Nanobody variants against a DUF38 domain-containing protein from Caenorhabditis nigoni

The surface covered by the starting nanobody was a largely hydrophobic patch of helices and strands, bordered by charged residues, on a DUF38 domain-containing protein from Caenorhabditis nigoni. All structures were modeled, and the effects on binding are computed estimates that no experiment has checked.

Target sequence: MTPPTLFHLAAKSLAQGIHKEKIPFDFKLDTKSSNAVVRELLELNTNNIKKLKTHKNQLSTLTELDLRKCQIDEEGVLNLKHFKLHSLEFGHLWLGTTTKFSK

Starting nanobody: QVKLQESGGGLVQPGGSLRLSCASSVPISDFLILGWYRQAPGKQRELVAGIALEVLTYYADSVKGRFTISRDDAKNTVFLQMNSLTTEDTAVYYCNARRLRGGRFYDYWGQGTQVTVSS

Predicted complex (target, then binder):
């Protein structure tokens, strides 16, 4: 049994604040933090995928994205091209099976 | 109308190589995901290799290190280089392209090309 780290708890807390729009999110995250915060945002609600556009500068270091439970539109696809992703995962909604694309 | 046409299949001996091509009637930059599927007799169609966001790749474990997917946007063509072929690679290979238009997911398939690996 592995307890959550302080880093994981901090990422979860920040994601909850961003999701509920209770805190200003106006600072740039490093890659590890961006990946963790985005993962937690999508766990809270898949519609948070739209916040990648809203916060593109704060999350610009993002390299990993999990779309297994997400739907996106054409604008969403264009927004993904803003990021230098190294890993992108699709699920049954997209491919009929879970598939991870990587660099 | 989006049309995908595969070519390059055929009969090859074990250990041999084939290069499959898939020509698209529209720019391949229009697609979020491009891929190659295969279906052997009695088996389900499986994703063999894919490209997402132009640069991110996927390979099935059974083909890693032997198969390479690539694209040539100027020719609107996707390729599958297949090396070190075995009889387990015998299947119909299908080109697949996927995109979003008007908030809807569209899925396009070629007609398939037969690959037969036998002594």
């Amino acid at each position: 049994m592995t307890p959550p780290t302080l880093f994981h708890l901090a990422a979860k807390s920040l994601a909850q604040g961003i999701h509920k729009e209770k805190i200003p999110f106006d600072f740039k995250l490093d890659t590890k933090s961006s990946n963790a915060v985005v993962r937690e945002l999508l766990e809270l609600n898949t519609n948070n995928i739209k916040k990648l556009k809203t916060h593109k500068n704060q999350l610009s270091t993002l390299t990993e994205l999990d779309l297994r439970k997400c739907q996106i539109d054409e604008e969403g696809v264009l927004n993904l091209k803003h990021f230098k992703l190294h890993s992108l995962e699709f699920g049954h909604l997209w491919l009929g099976t879970t598939t991870k694309f990587s660099k | 109308q989006v049309k995908l046409q595969e070519s390059g299949g055929g009969l090859v001996q074990p250990g041999g190589s084939l290069r499959l091509s898939c020509a698209s009637s529209v720019p391949i930059s229009d697609f979020l995901i491009l891929g190659w599927y295969r279906q052997a007799p009695g088996k389900q169609r499986e994703l063999v290799a894919g490209i997402a966001l132009e640069v991110l790749t996927y390979y099935a474990d059974s083909v890693k290190g032997r198969f390479t997917i690539s694209r040539d946007d100027a020719k609107n063509t996707v390729f599958l280089q297949m090396n070190s072929l075995t009889t387990e690679d015998t299947a119909v290979y299908y080109c697949n392209a996927r995109r979003l238009r008007g908030g809807r997911f569209y899925d396009y398939w070629g007609q398939g090309t037969q690959v037969t690996v036998s002594s």

Numbering runs sequentially along each chain and follows no antibody scheme. Three-letter names such as Trp94 denote target residues, while binder residues are spelled out. Each variant was made from the baseline, the best design up to that point, and compared with it.

The first variant swapped leucine 32 to isoleucine in CDR1 and threonine 57 to tryptophan in CDR2. The leucine had rested against the target's Val77, Phe90 and Trp94, and the threonine had shared a backbone hydrogen bond with Ser102. Modeling suggested much looser binding than in the baseline. No reliable arrangement of the complex emerged, so there were no new contacts to explain the loss.

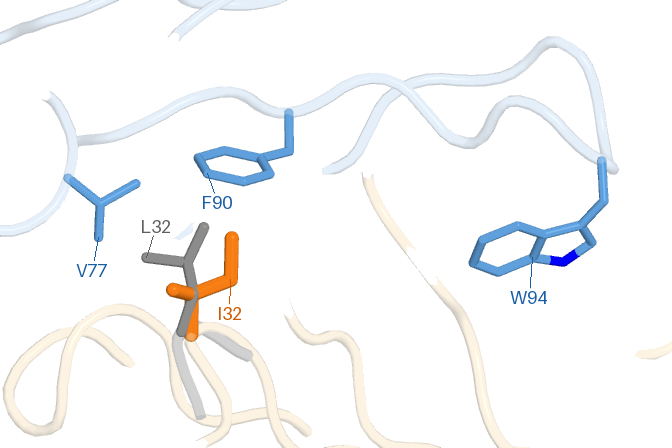
Leucine 32 to isoleucine, with the old side chain in gray, the new one in orange and the target's Val77, Phe90 and Trp94 in blue. Throughout, dashed lines are the polar contacts of just the one model drawn; the text follows the consensus of the predictions, so the two can differ.

Next came leucine 56 to phenylalanine in CDR2 and arginine 101 to serine in CDR3. The leucine had nestled among Leu85, His86, Leu88, Phe101, Ser102 and Lys103, while the arginine only grazed Glu74. The result was a large loss in predicted binding. The model could not place the binder with confidence, perhaps because a rigid ring fitted poorly where leucine had sat.

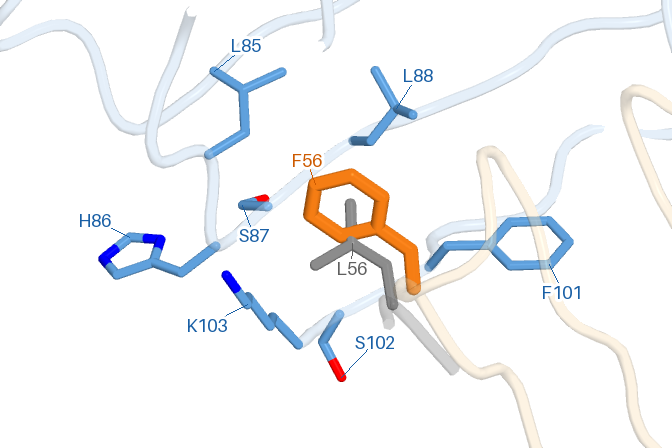
Leucine 56 to phenylalanine beside Leu85, Leu88 and Phe101.

Leucine 56 to isoleucine, in that same pocket, was paired with phenylalanine 105 to tyrosine, a CDR3 position that had leaned on Trp94. Predicted association was strongly disfavored relative to the baseline. The binder's placement was uncertain. Isoleucine branches closer to the backbone and tyrosine adds a polar hydroxyl, and either could have disturbed the packing.

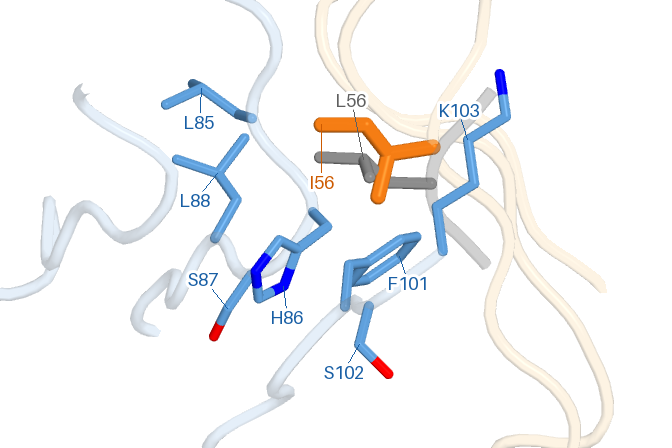
Leucine 56 to isoleucine near Leu85, His86, Leu88 and Phe101.

Alanine 52 to valine accompanied leucine 56 to phenylalanine. The CDR2 alanine had sat against the rings of Phe90 and Phe101, the latter also touched by the leucine. The pair was a heavy loss for computed binding. No dependable complex formed, and added bulk at both sites may have crowded Phe101.

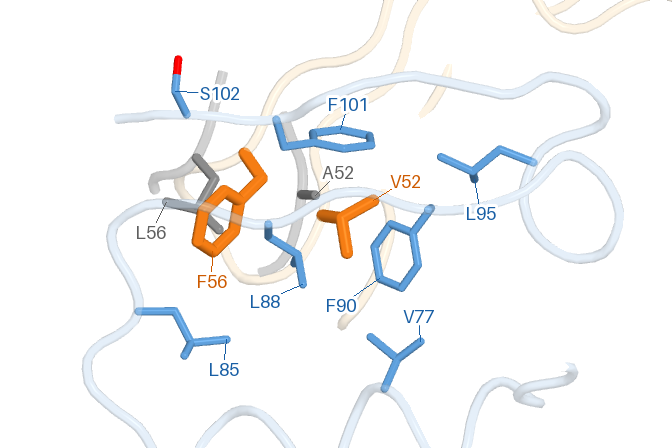
Alanine 52 to valine and leucine 56 to phenylalanine, with Leu88, Phe90 and Phe101.

Another variant joined threonine 57 to tryptophan, at the backbone bond to Ser102, with phenylalanine 105 to leucine, against Trp94. Relative to the baseline, these swaps seemed in the model to favor complex formation, and both were carried forward. The tryptophan kept the backbone bond and reached Lys103, the leucine still touched Trp94, and isoleucine 33 in CDR1 lost contact with Phe101. An indole lying along lysine's aliphatic stem could have helped, as could a better fit at Trp94, but the two effects were not separated.

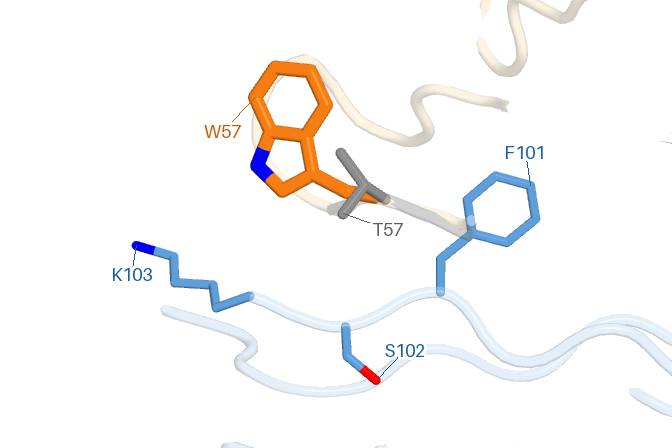
Threonine 57 to tryptophan beside Phe101, Ser102 and Lys103.

Glycine 50 to phenylalanine was then tried with leucine 105 to isoleucine. The CDR2 glycine had only brushed Phe101, and the leucine had lain against Trp94. The swaps left the predicted hold on the target far looser. No trustworthy structure resulted, possibly because the gap beside Phe101 could not take a whole ring.

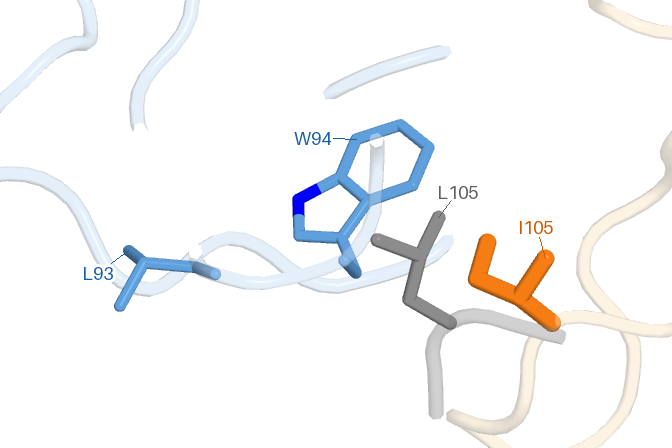
Leucine 105 to isoleucine next to Leu93 and Trp94.

Leucine 56 to phenylalanine was combined with tryptophan 57 to isoleucine, altering both the residue in the Leu88 pocket and its neighbor on Ser102 and Lys103. The calculation suggested greatly loosened binding. The binder found no settled position, and both the fit in the pocket and the tryptophan's contact with Lys103 may have suffered.

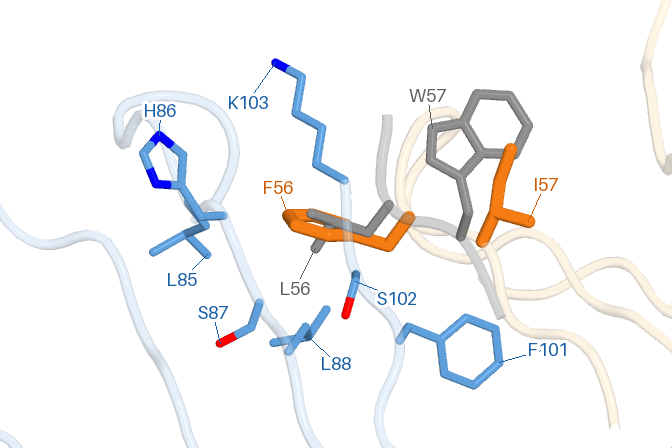
Leucine 56 to phenylalanine and tryptophan 57 to isoleucine, with Leu88, Ser102 and Lys103.

At the same sites, with the same prior contacts, leucine 56 to phenylalanine was paired with tryptophan 57 to threonine, the original residue. Computed binding fell far below the baseline, again without a credible complex. Phenylalanine 56 had now fared badly alongside every partner swap, which made it the likely culprit, although it was never tested alone.

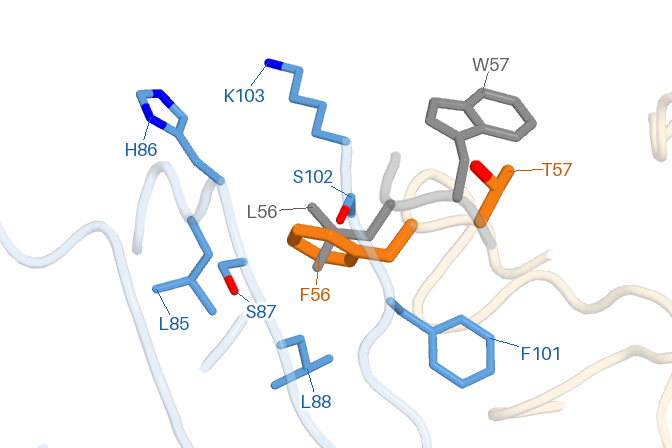
Leucine 56 to phenylalanine and tryptophan 57 to threonine, with Leu85, Phe101 and Ser102.

Alanine 52 to glycine and valine 55 to isoleucine followed, both in CDR2. The alanine had touched Phe90 and Phe101, and the valine Lys103. Association was predicted to be much less favorable than for the baseline. The docking was unreliable. Removing the alanine's methyl group may have left a gap between the rings and made the loop more flexible.

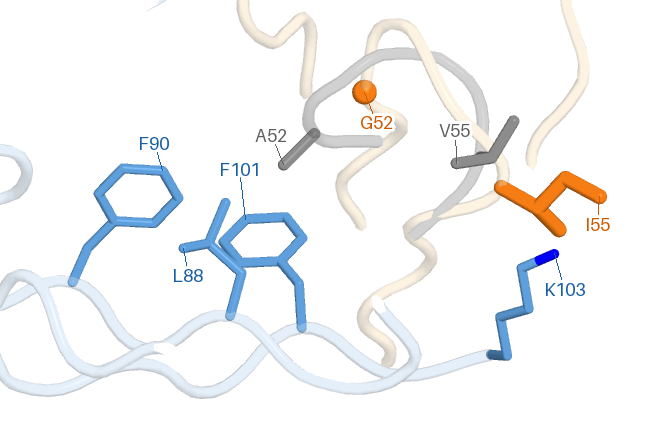
Alanine 52 to glycine and valine 55 to isoleucine, laid onto the earlier design's pose, with Phe90, Phe101 and Lys103.

Leucine 32 to isoleucine was next combined with leucine 100 to valine in CDR3. Leucine 32 had touched Val77, Phe90 and Trp94, and leucine 100 had spanned Ile72, Asp73, Glu74, Val77 and Trp94. The pair was a gain for predicted binding and entered the baseline. The isoleucine kept the same partners, while the valine retained only Asp73, Val77 and Trp94. Compact branched side chains may have fitted more neatly around Val77 and Trp94. Both swaps of the first variant had now appeared in improved designs, so their effects apparently depended on context.

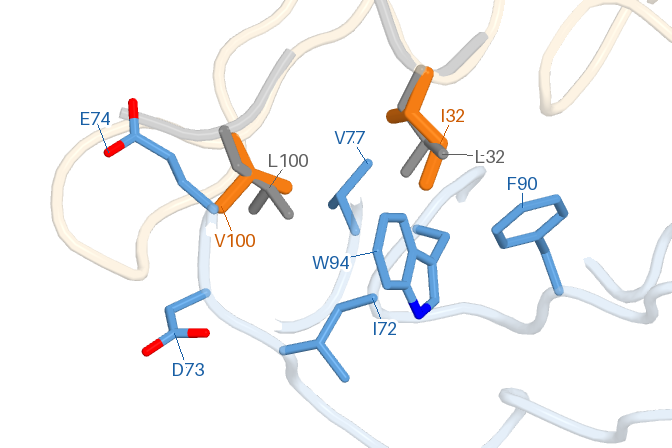
Leucine 100 to valine and leucine 32 to isoleucine around Asp73, Val77, Phe90 and Trp94.

Glycine 50 to isoleucine came with arginine 101 to valine. The glycine lay just within reach of Phe101, and in this baseline the arginine formed a salt bridge with Glu74. The swaps seemed to disfavor the modeled complex severely. No convincing pose was found. Valine could not keep the charge pair, and bulk at position 50 may again have been an obstacle.

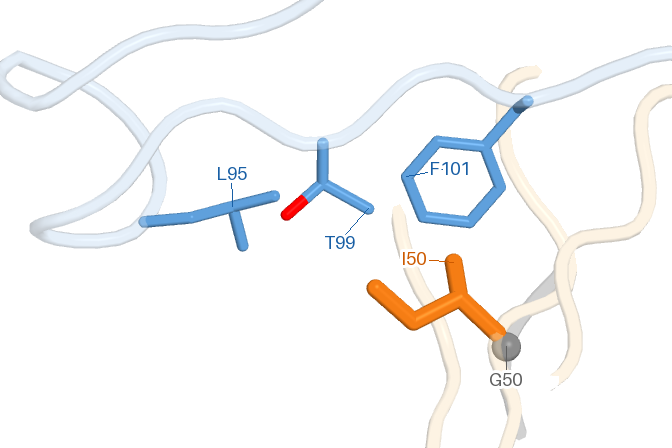
Glycine 50 to isoleucine, laid onto the earlier design's pose, with Leu95, Thr99 and Phe101.

Isoleucine 32 to glutamine was tested with tyrosine 58 to aspartate. The isoleucine had faced Val77, Phe90 and Trp94, and the CDR2 tyrosine had covered Thr99 and Phe101. The computed hold on the target became much weaker, and the binder's orientation was unresolved. Both swaps put strongly polar groups against mostly nonpolar surface, where shedding water would probably be costly.

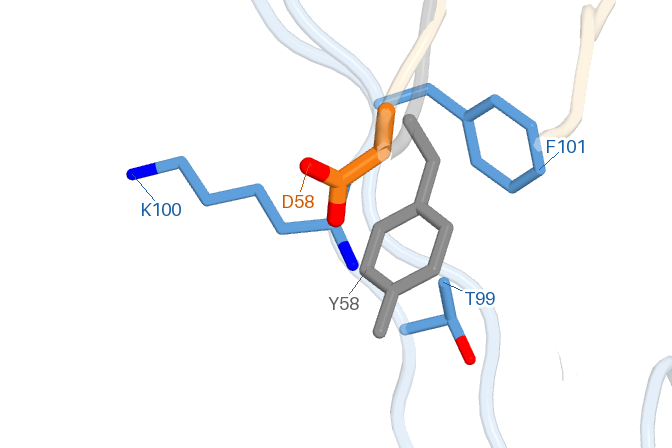
Tyrosine 58 to aspartate, laid onto the earlier design's pose, with Thr99, Lys100 and Phe101.

Alanine 52 to methionine and leucine 56 to isoleucine revisited the contact with Phe90 and Phe101 and the adjoining Leu88 pocket. The model pointed to far looser binding. It offered no secure structure, but methionine was plausibly too long for the alanine's space, and isoleucine may have had the wrong shape for the pocket.

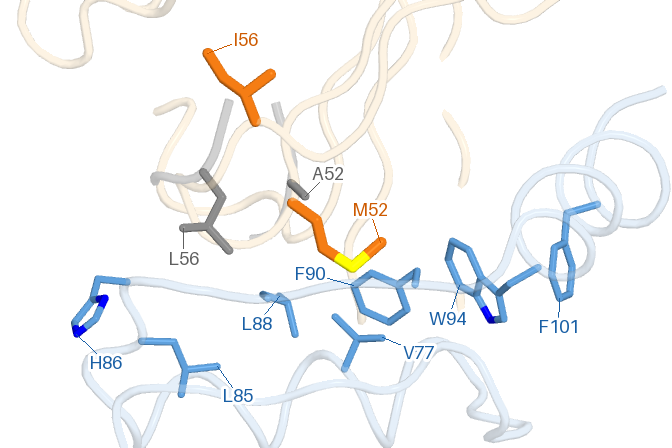
Alanine 52 to methionine and leucine 56 to isoleucine, with Leu88, Phe90 and Phe101.

Alanine 52 to serine, against Phe90 and Phe101, was coupled with valine 100 to leucine, against Asp73, Val77 and Trp94. The outcome was a steep drop in predicted binding. The serine lost both rings and only skimmed Leu88, while the leucine reached Ile72 but left Trp94. Leucine 100 had served in earlier baselines, so the serine's hydroxyl at an aromatic site was the stronger suspect.

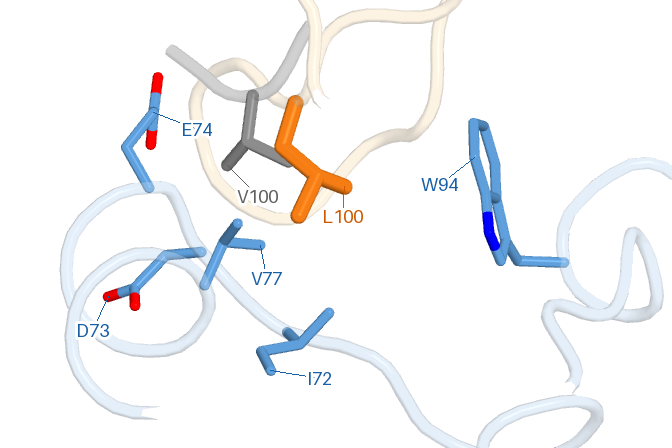
Valine 100 to leucine near Ile72, Asp73, Val77 and Trp94.

Tryptophan 57 to threonine was then paired with glycine 103 to proline in CDR3. The tryptophan had bonded to Ser102 through its backbone and touched Lys103, while the glycine made only slight contact with Asp73. Predicted association was favored over the baseline, and both swaps were kept. The threonine preserved the backbone bond, valine 55 packed against Lys103, and the proline remained marginal to Asp73. The backbone of glycine 102 gained hydrogen bonds to Glu74, including one to its backbone. Proline may have stiffened the loop in a suitable shape, though its contribution was not isolated.

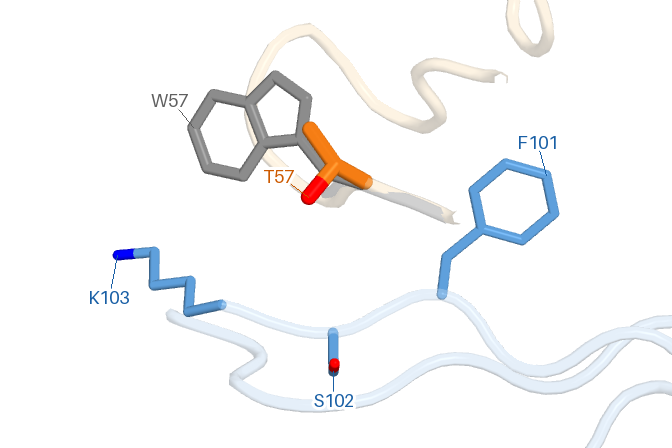
Tryptophan 57 to threonine beside Phe101, Ser102 and Lys103.

Leucine 56 to methionine was tried with valine 100 to tyrosine. The leucine had touched Leu85, His86, Leu88, Phe101 and Ser102, and the valine Asp73, Glu74, Val77 and Trp94. Together the swaps were a major loss for modeled binding. The methionine kept the old partners and added Ser87, the new tyrosine exchanged Trp94 for Ile72, and framework tyrosine 37 gained a hydrogen bond to His92. However, isoleucine 32 lost Trp94, isoleucine 33 lost Leu95, and alanine 52 lost Phe90. The larger side chains probably pushed the binder off the hydrophobic center.

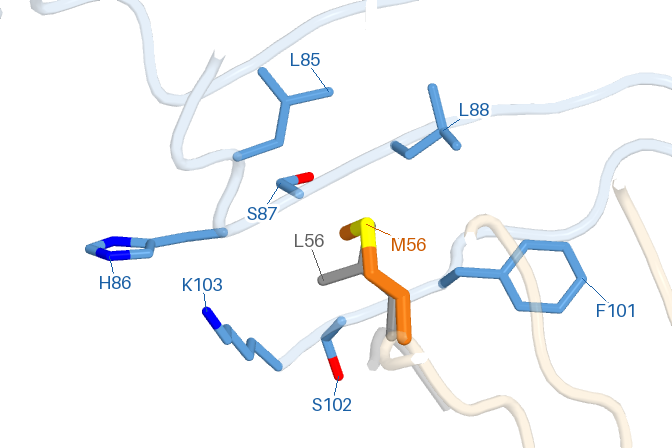
Leucine 56 to methionine among Leu85, Ser87, Leu88 and Phe101.

Leucine 56 to threonine, in the Leu88 pocket, came with arginine 101 to leucine, which in this baseline only grazed Glu74. Complex formation appeared strongly disfavored in the prediction. The binder could not be positioned reliably. A short, polar threonine may have underfilled the pocket, and the other swap removed a positive charge near acidic residues.

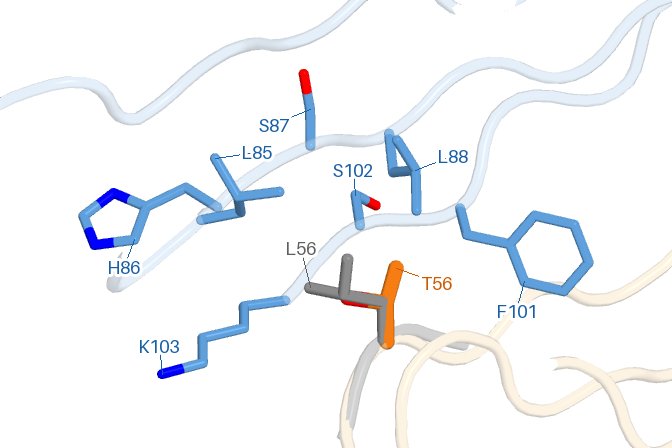
Leucine 56 to threonine, laid onto the earlier design's pose, with Leu85, Leu88 and Phe101.

Leucine 56 to histidine and threonine 57 to glutamine changed the pocket residue and the neighbor bonded to Ser102. They left the predicted grip far looser than the baseline's. The histidine hydrogen-bonded to the backbones of Phe83 and Leu85, but of its old packing partners only Leu85 remained. The glutamine lost the Ser102 bond and hardly reached Phe101, and valine 55 came away from Lys103. The new polar bonds apparently could not repay the lost packing and backbone pairing.

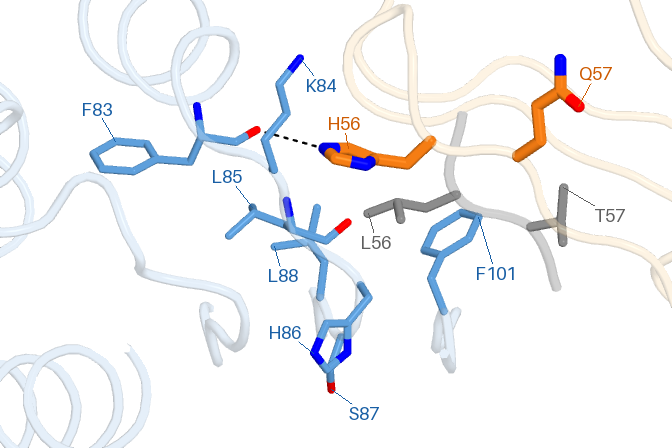
Leucine 56 to histidine and threonine 57 to glutamine, with Phe83, Leu85 and Phe101.

The best design overall carried leucine 32 to isoleucine, leucine 100 to valine, glycine 103 to proline and phenylalanine 105 to leucine, with threonine restored at 57. Its interface was modeled with confidence, and it was predicted to bind far better than the starting nanobody.

Final sequence: QVKLQESGGGLVQPGGSLRLSCASSVPISDFIILGWYRQAPGKQRELVAGIALEVLTYYADSVKGRFTISRDDAKNTVFLQMNSLTTEDTAVYYCNARRVRGPRLYDYWGQGTQVTVSS

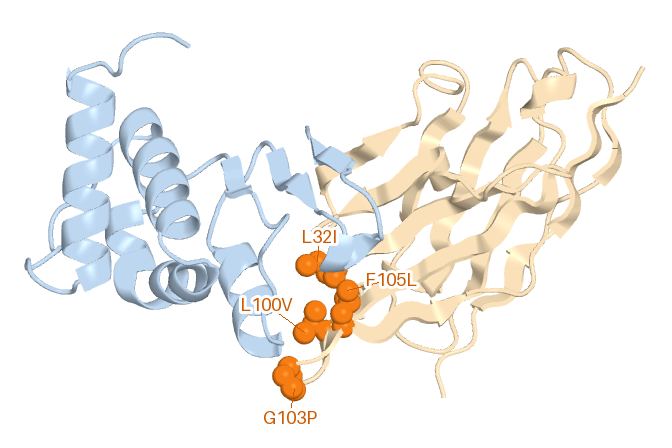
The final complex, with the target in pale blue, the binder in pale orange and side chains that differ from the start as orange spheres.

Because swaps always came in pairs, preferences at single positions remain inferences. The predictions favored moderately sized aliphatic residues around the target's Val77, Phe90 and Trp94: isoleucine 32, valine 100 and leucine 105. Isoleucine 33 and arginine 98, neither of them varied, covered Leu95, and the arginine also bonded to the backbone of Trp94. At the acidic edge, the predictions favored the loop with proline 103, where glycine 102 bonded to Glu74.

In CDR2 they favored glycine 50 and alanine 52 near Phe101, leucine 56 in the Leu88 pocket beside the unvaried leucine 53, and tyrosine 58 over Thr99 and Phe101. Either threonine or tryptophan at 57 could keep the backbone bond to Ser102. Every variant that replaced glycine 50, alanine 52, leucine 56 or arginine 101 fared much worse. On the predictions, the changes to avoid were added bulk at the small positions, polar groups on the aromatic patch, and even conservative swaps of leucine 56.